The target is a DUF559 domain-containing protein from Erythrobacteraceae.

Target sequence: MADPQTLLWQHLKDTPKGLQFVRDHEAGGFVLPLYCAEAHLAIEVDDDPFKPKNDSERERWQEQHRVDIMQVPPSHVLRNASEVAAAILDIAGRRKERFAKIG

Starting minibinder sequence: SPSRVILLPSPPREGDKIRVSERDLDIEVEIISRHRYPAEALVRFKNGIERSATAFKVGRNWYLAVVPPPQ

Modelled complex:
Amino acid sequence: MADPQTLLWQHLKDTPKGLQFVRDHEAGGFVLPLYCAEAHLAIEVDDDPFKPKNDSERERWQEQHRVDIMQVPPSHVLRNASEVAAAILDIAGRRKERFAKIG
Amino acid sequence: SPSRVILLPSPPREGDKIRVSERDLDIEVEIISRHRYPAEALVRFKNGIERSATAFKVGRNWYLAVVPPPQ
């Protein structure tokens, strides 16, 4: 049985709706597990989304590159990965349009 | 039906009731729980149908993900 991140990746990997995600993107000494550059969006499948990460290097990189993290609990992915992916794609699509106007 | 996401006007707080009118959606959203992530909500459509929904944080914004009922 695939882990939740791999399951979610199956819904994101083939550039759905023109949104290109990559896995394990290396960014300034840390890794973004699922990342869409055009949407400025990374996805983390994480059991503890409220734990403060006192990581100023990561926060600085996110501010500099204007990237936001969306955290998704593993239980939601396991319950219905396609539904979670659909939400991600809608958010990413809105962000891609927004950032295209800026840039 | 595909999931729809709706940008919330402000961070959700338990007990908030929010009316959203976007194009073909006219819904009332009640935030049920905020102590867990994602936030839990109940959505009431104008035809009276109620659906559970979740709100996800993306940066400083919150998005409500809901599957609308068939027309």
């Amino acid at each position: 049985m695939a882990d939740p991140q791999t399951l979610l990746w199956q819904h994101l990997k083939d550039t759905p709706k023109g949104l290109q995600f990559v896995r394990d993107h290396e960014a300034g000494g840390f890794v973004l597990p699922l990342y869409c550059a055009e949407a400025h969006l990374a996805i983390e499948v994480d059991d503890d989304p409220f734990k403060p990460k006192n990581d100023s290097e990561r926060e600085r990189w996110q501010e500099q590159h204007r990237v936001d993290i969306m955290q998704v609990p593993p239980s939601h992915v396991l319950r219905n990965a396609s539904e979670v992916a659909a939400a991600i794609l809608d958010i990413a699509g809105r962000r891609k349009e927004r950032f295209a106007k800026i840039g | 039906s595909p999931s729809r996401v709706i940008l919330l006007p402000s961070p959700p707080r338990e007990g908030d009731k929010i009316r959203v009118s976007e194009r073909d959606l006219d819904i009332e959203v009640e935030i049920i729980s905020r102590h867990r992530y994602p936030a839990e909500a109940l959505v009431r459509f104008k035809n009276g149908i109620e659906r559970s929904a979740t709100a996800f944080k993306v940066g400083r914004n919150w998005y409500l993900a809901v599957v609308p009922p068939p027309q």

All structures and outcomes here are computed, so every change in binding is a prediction rather than a measurement.

## V58L

The binder's Val58, on its fifth strand, rests against the target's Met70 and Ile91. What happens when V58L makes it a little larger? The variant ranks far lower than the starting design, which remains the running best. No reliable pose emerges, leaving no new contacts to inspect. Since leucine is also hydrophobic, the likely problem is its size or its different branching.

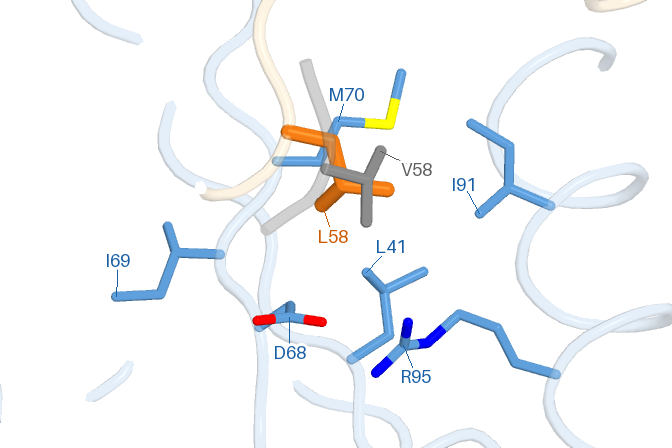
V58L near target Met70, Ile91 and Arg95, with the old side chain in gray, the new one in orange and target residues in blue. In every panel, a dashed line is a polar contact in that particular model; a bond that most other predictions lack is treated as absent in the text.

## P68E

Pro68 lies in a loop near the binder's end and has no lasting contact with the target. Does a negative charge here, P68E, matter? The ranking is essentially unchanged. Glutamate finds no steady partner either, which probably explains the indifference, and proline stays.

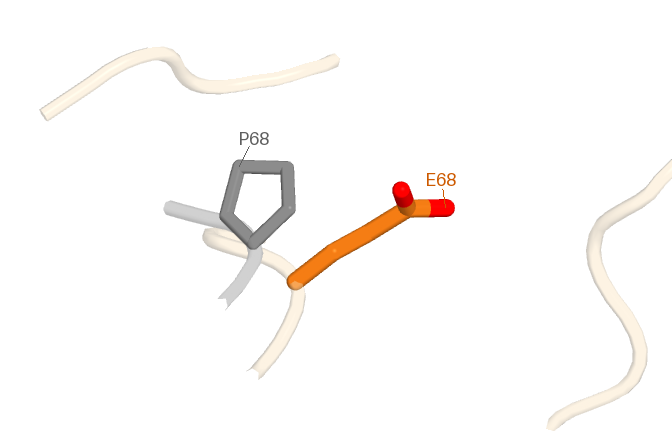
P68E, with no target residue near enough to be drawn.

## V67N

Next door, the binder's Val67 only grazes the target's Glu83. What does a polar amide, V67N, do in its place? This variant ranks about level with the running best and is not kept. Asn67 does form a hydrogen bond to Glu83, but that may merely repay the cost of taking both groups away from water.

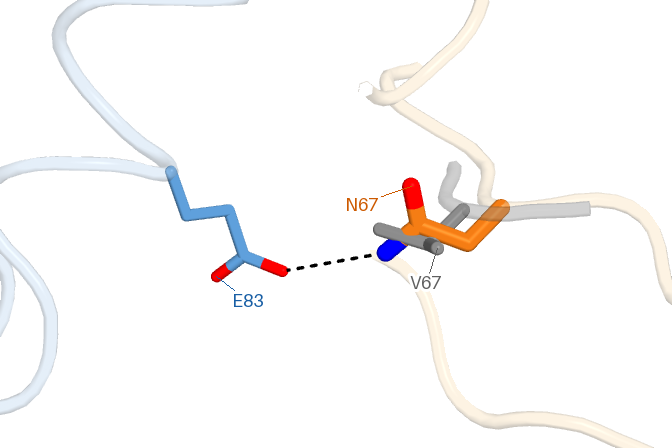
V67N beside target Glu83.

## V5Y

On the binder's first strand, Val5 sits against Ala87, Asp90 and Ile91 of a target helix, while its backbone hydrogen-bonds to target Asp90 and Arg94. How does an aromatic ring, V5Y, fare here? It ranks far lower, and the binder can no longer be placed with confidence. A plausible reading is that a strand lying so close to the helix suits compact valine better than a bulky ring.

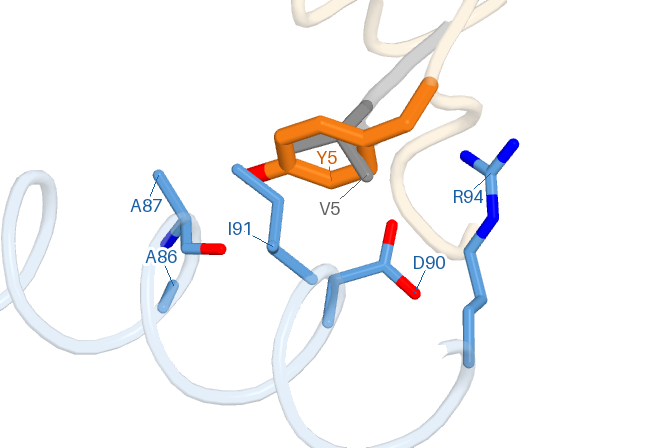
V5Y with target Ala87, Asp90, Ile91 and Arg94.

## V5R

The binder's Val5 touches acidic Asp90 as well as nonpolar Ala87 and Ile91 on the target. What comes of a positive charge, V5R? The result ranks far below the running best. With no dependable pose, the reason is a guess: any attraction to Asp90 seems not to make up for losing a short hydrophobic side chain.

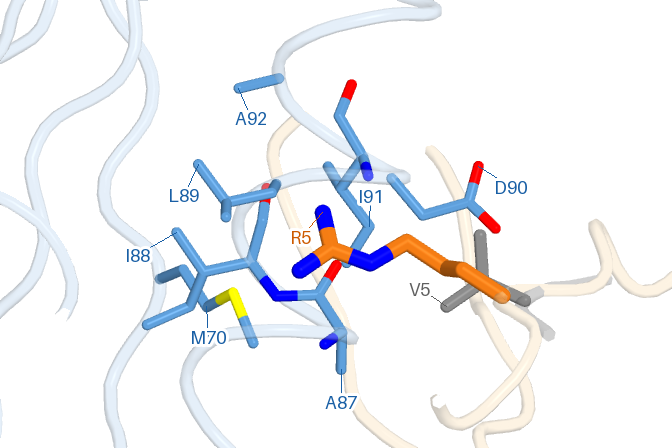
V5R laid onto the earlier design's pose, near target Ala87, Asp90 and Ile91.

## V5E

What about the opposite charge, V5E, where the binder's valine meets target Ala87, Asp90 and Ile91? This substitution ranks lower. Glu5 still touches Ile91, but its negative charge lies close to that of Asp90. The pose shifts, and the binder's Val58 and Tyr63 both lose their contact with Ile91. Repulsion may add to the cost of removing valine, disturbing other parts of the interface.

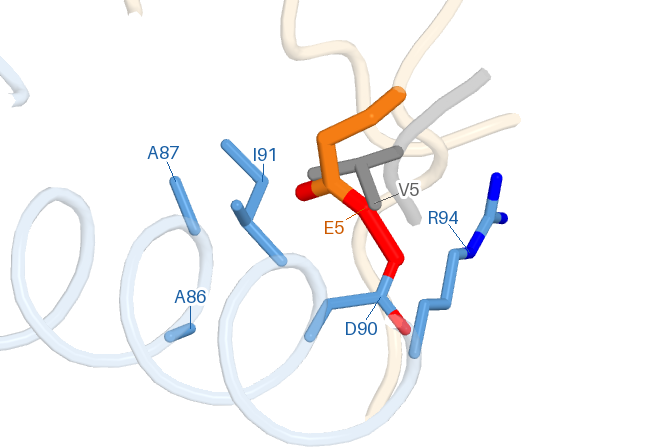
V5E with target Ala87, Asp90, Ile91 and Arg94.

## V58K

Lysine has a long hydrocarbon stem and a charged tip. What follows when V58K puts it where the binder's valine touches target Met70 and Ile91? The variant ranks lower than the running best. The binder adopts a different pose, in which Lys58 just brushes target Glu83. The nonpolar patch probably accommodates neither the length nor the charge.

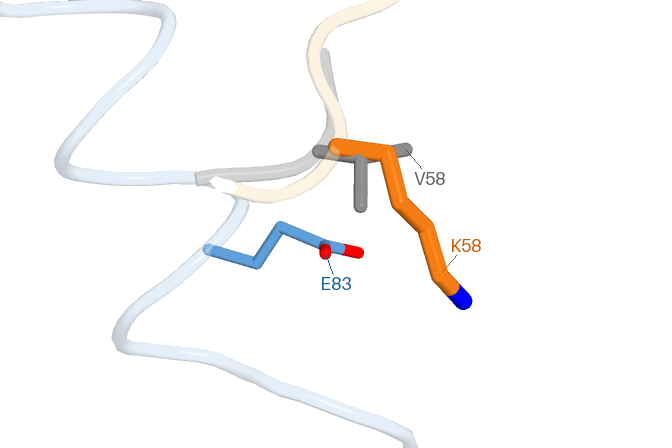
V58K near target Glu83, with the old binder laid onto the new pose.

## F56Y

The binder's Phe56, also on the fifth strand, lies against target Met70 and Val72. Does adding a hydroxyl, F56Y, make a difference? The variant ranks higher and becomes the running best. Tyr56 keeps the ring's contacts and adds a hydrogen bond to target His76, although the binder's Tyr37 loses touch with target Pro73. The gain likely comes from adding a polar bond to a ring that is already well seated.

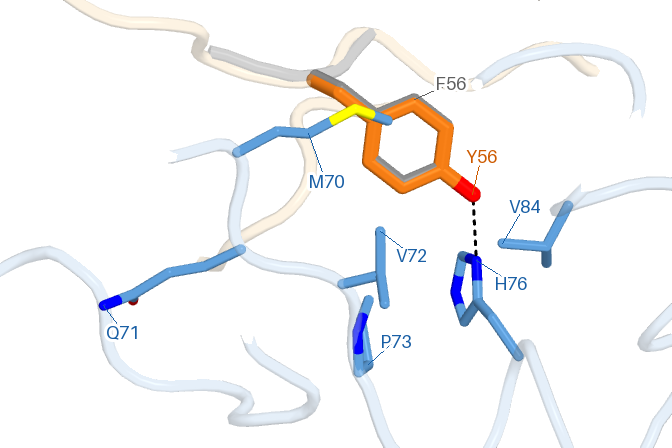
F56Y among target Met70, Val72, Pro73 and His76.

## V58S

With Tyr56 in place, the binder's Val58 contacts target Arg95 as well as Met70 and Ile91. How does a small polar residue, V58S, compare? It ranks far lower and yields no trustworthy pose. Serine presumably offers too little nonpolar surface. Taken with leucine and lysine, this suggests that the site depends on both the shape and the hydrophobicity of valine.

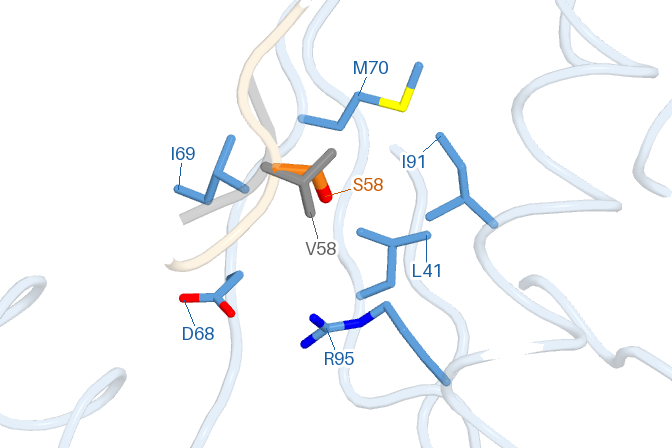
V58S laid onto the earlier design's pose, near target Met70, Ile91 and Arg95.

## E22Q

Glu22, on the binder's second strand, forms a salt bridge with target Arg94. What if E22Q removes the charge while keeping the shape? The ranking hardly moves, and the running best stands. Gln22 has no consistent target contact, so the salt bridge apparently contributes little, as is common for charge pairs exposed to water.

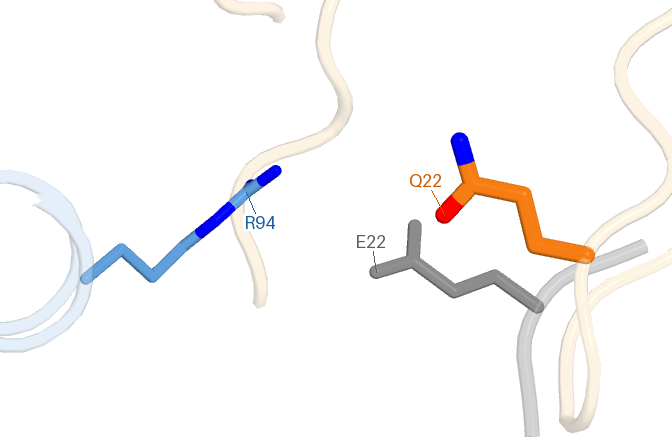
E22Q beside target Arg94.

## E22L

And if E22L trades that same binder glutamate, the partner of target Arg94, for a hydrophobic residue? Again the variant ranks about the same, and glutamate is retained. Leu22 makes no lasting contact with the target. With an amide and a hydrocarbon both tolerated, this position seems to carry little of the interface.

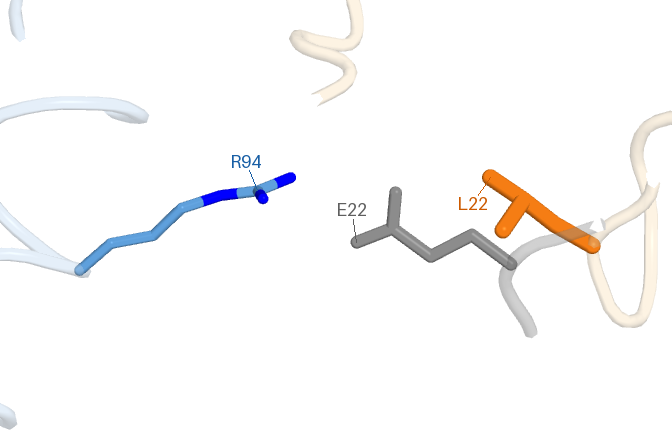
E22L beside target Arg94.

## V67Q

In the running best, the binder's Val67 leans on target Glu83. Where does a longer, polar side chain, V67Q, leave the design? Its rank is much as before, and the substitution is not carried forward. Gln67 only skims Glu83. Elsewhere, binder Tyr37 gains contact with target Asp47, and target His76 hydrogen-bonds to binder Glu40 instead of Tyr56. These gains and losses may roughly cancel.

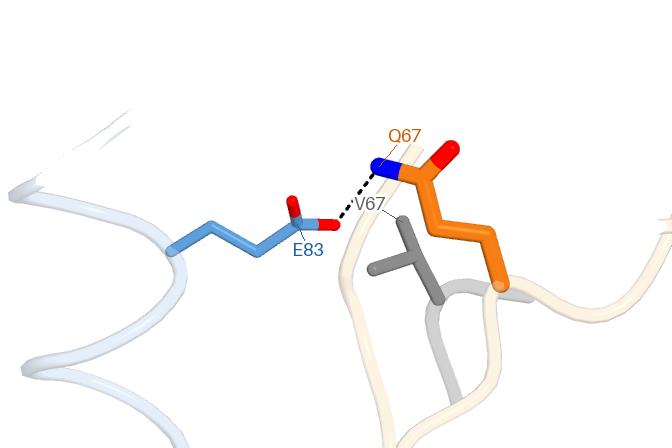
V67Q beside target Glu83.

## G59E

Gly59, in a binder loop, lightly touches target Asp68 and Ile69. What happens when G59E gives it a side chain? The design ranks lower, so glycine stays. Glu59 presses against Asp68, bringing like charges together. Binder Tyr37 regains target Pro73, but binder Thr54 and Val67 lose target His76 and Glu83, respectively. Repulsion is a likely cause, though the loop may also need glycine's flexibility.

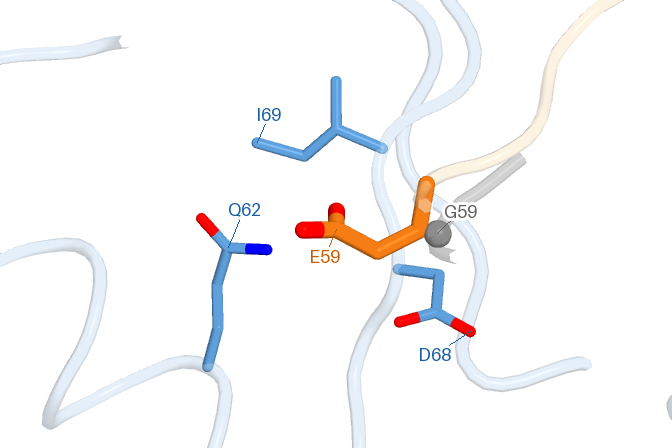
G59E with target Gln62, Asp68 and Ile69.

## S3I

Near the binder's start, loop residue Ser3 makes only glancing contact with Glu83, Ala86, Ala87 and Asp90 on the target helix. How does a larger, nonpolar residue, S3I, do? It ranks higher and joins F56Y in the running best. Ile3 settles against Glu83 and Ala86, while the backbone of binder Val5 loses its hydrogen bond to Asp90. Covering the alanine and the glutamate's hydrocarbon stem probably outweighs that loss.

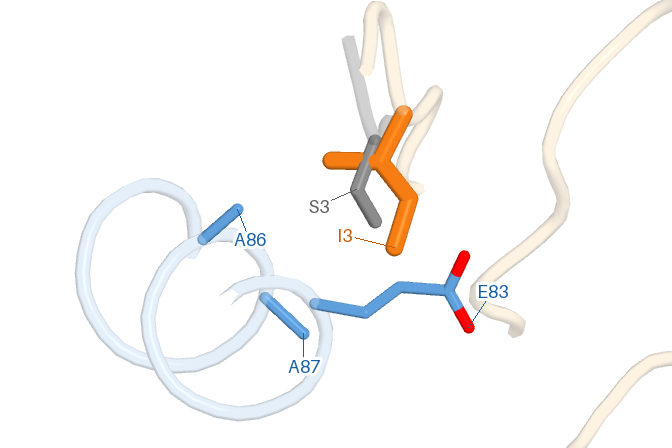
S3I with target Glu83, Ala86 and Ala87.

## V5R alongside Ile3 and Tyr56

The binder's Val5 now rests on target Ala87 and Asp90, with its backbone bonded to target Arg94. What does V5R do in this new setting? It ranks far lower than the running best.

This time Arg5 forms salt bridges with target Glu83 and Asp90, lies against Ala86, Ala87 and Asp90, and keeps the backbone bond. Binder Arg36 gains a salt bridge to target Asp48, binder Tyr56 reaches Ala87, and binder Gly59 makes a backbone hydrogen bond with target Ile69. Meanwhile, the binder's Ile3, Tyr37 and Val58 lose target Ala86, Gln71 and Arg95, respectively. The contacts alone do not explain so large a drop, though the new polar links may be poor replacements for valine's close fit.

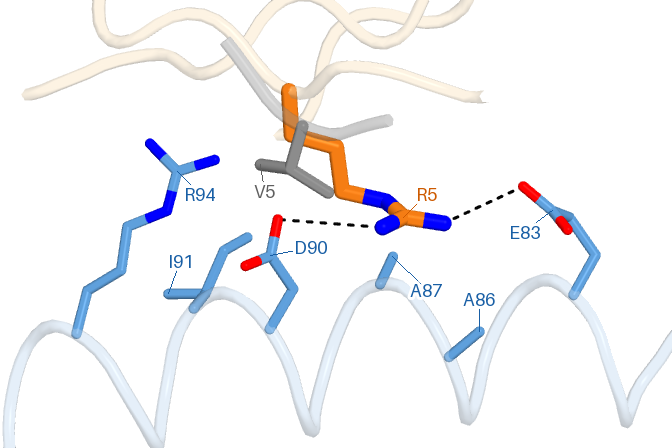
V5R with target Glu83, Ala86, Ala87, Asp90 and Arg94.

## P38H

Pro38, on the binder's fourth strand, touches target Pro73 and His76. What is the effect of exchanging its ring for an imidazole, P38H? The variant ranks higher and takes over as the running best. His38 stays against Pro73 but no longer touches His76, so the contacts offer no clear explanation. Histidine may fit against Pro73 better, or the strand may benefit from losing proline's backbone constraint.

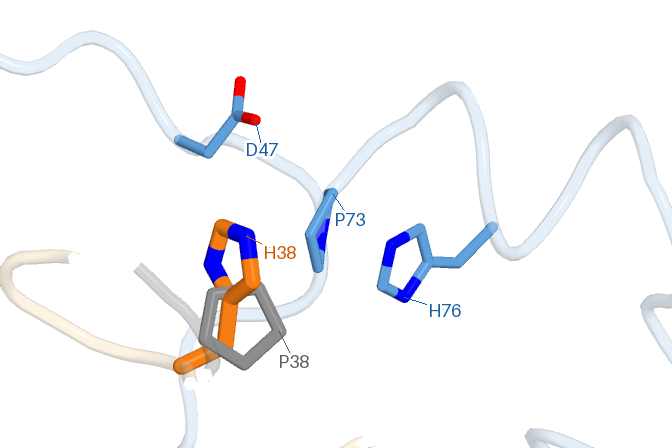
P38H with target Asp47, Pro73 and His76.

## V5D

Aspartate is close to valine in size. How does V5D fare where the binder's valine touches target Ala87 and Asp90 and bonds through its backbone to Arg94? It ranks far lower, and valine remains.

Asp5 contacts target Ala87, Asp90 and Ile91, makes backbone hydrogen bonds to Asp90 and Arg94, and bonds to the backbone of Ile91. It also puts a negative charge beside Asp90. Binder His38 gains target His76, while binder Val58 and Val67 lose target Arg95 and Glu83, respectively. Repulsion probably contributes, but aromatic and positive replacements also rank lower, pointing to a need for valine's compact, nonpolar, strand-favoring side chain.

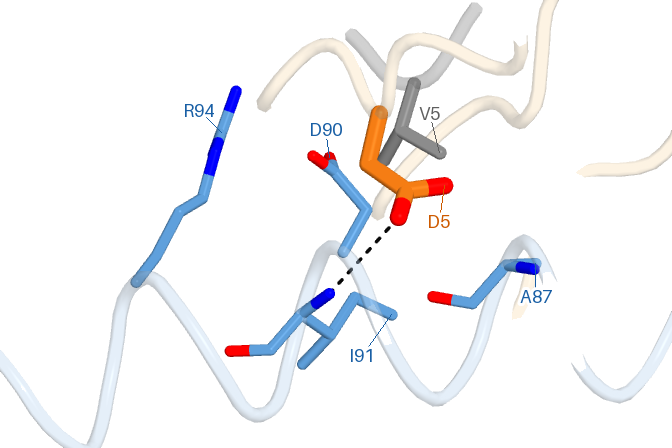
V5D with target Ala87, Asp90, Ile91 and Arg94.

## The final design

The best design overall carries S3I, P38H and F56Y. It ranks far higher than the start, and its interface is predicted with confidence.

Final sequence: SPIRVILLPSPPREGDKIRVSERDLDIEVEIISRHRYHAEALVRFKNGIERSATAYKVGRNWYLAVVPPPQ

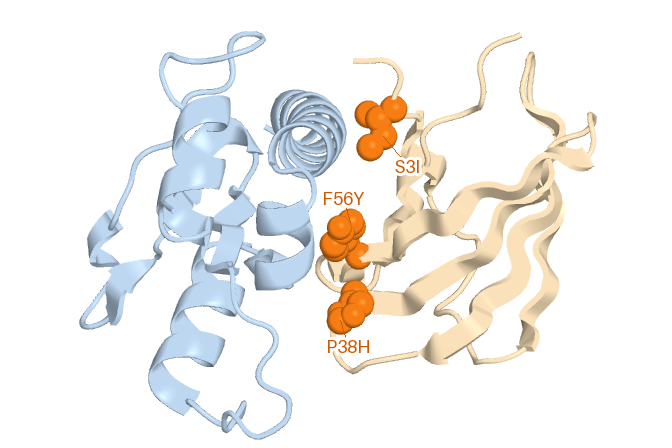
The whole final complex, with the target in pale blue, the binder in pale orange and the side chains changed by S3I, P38H and F56Y as orange spheres.

## What this target wants from a binder

The predictions favor compact hydrophobic side chains at binder positions 5 and 58. Val5 lies against target Ala87 and Asp90, with its backbone bonded to Arg94, and Val58 covers target Met70, Ile91 and Arg95. Valine outranks every replacement tried at either site.

Around these, the predictions favor tyrosine at binder position 56, with its ring on target Met70 and Val72 and a hydrogen bond to His76. They also favor nonpolar isoleucine at position 3, against target Glu83 and Ala86, and histidine over proline at position 38, against target Pro73. The binder's Tyr37, Thr54 and Tyr63 touch target Gln71, His76 and Ile91, respectively, but no variant tests them. Binder positions 22, 67 and 68 tolerate the substitutions tried without benefit.

The predictions disfavor added bulk, charge or polarity at binder positions 5 and 58, and acidic side chains beside target Asp68 or Asp90. An extra hydrogen bond or salt bridge does not by itself improve predicted binding, and it appears most useful when the nonpolar fit around it is preserved.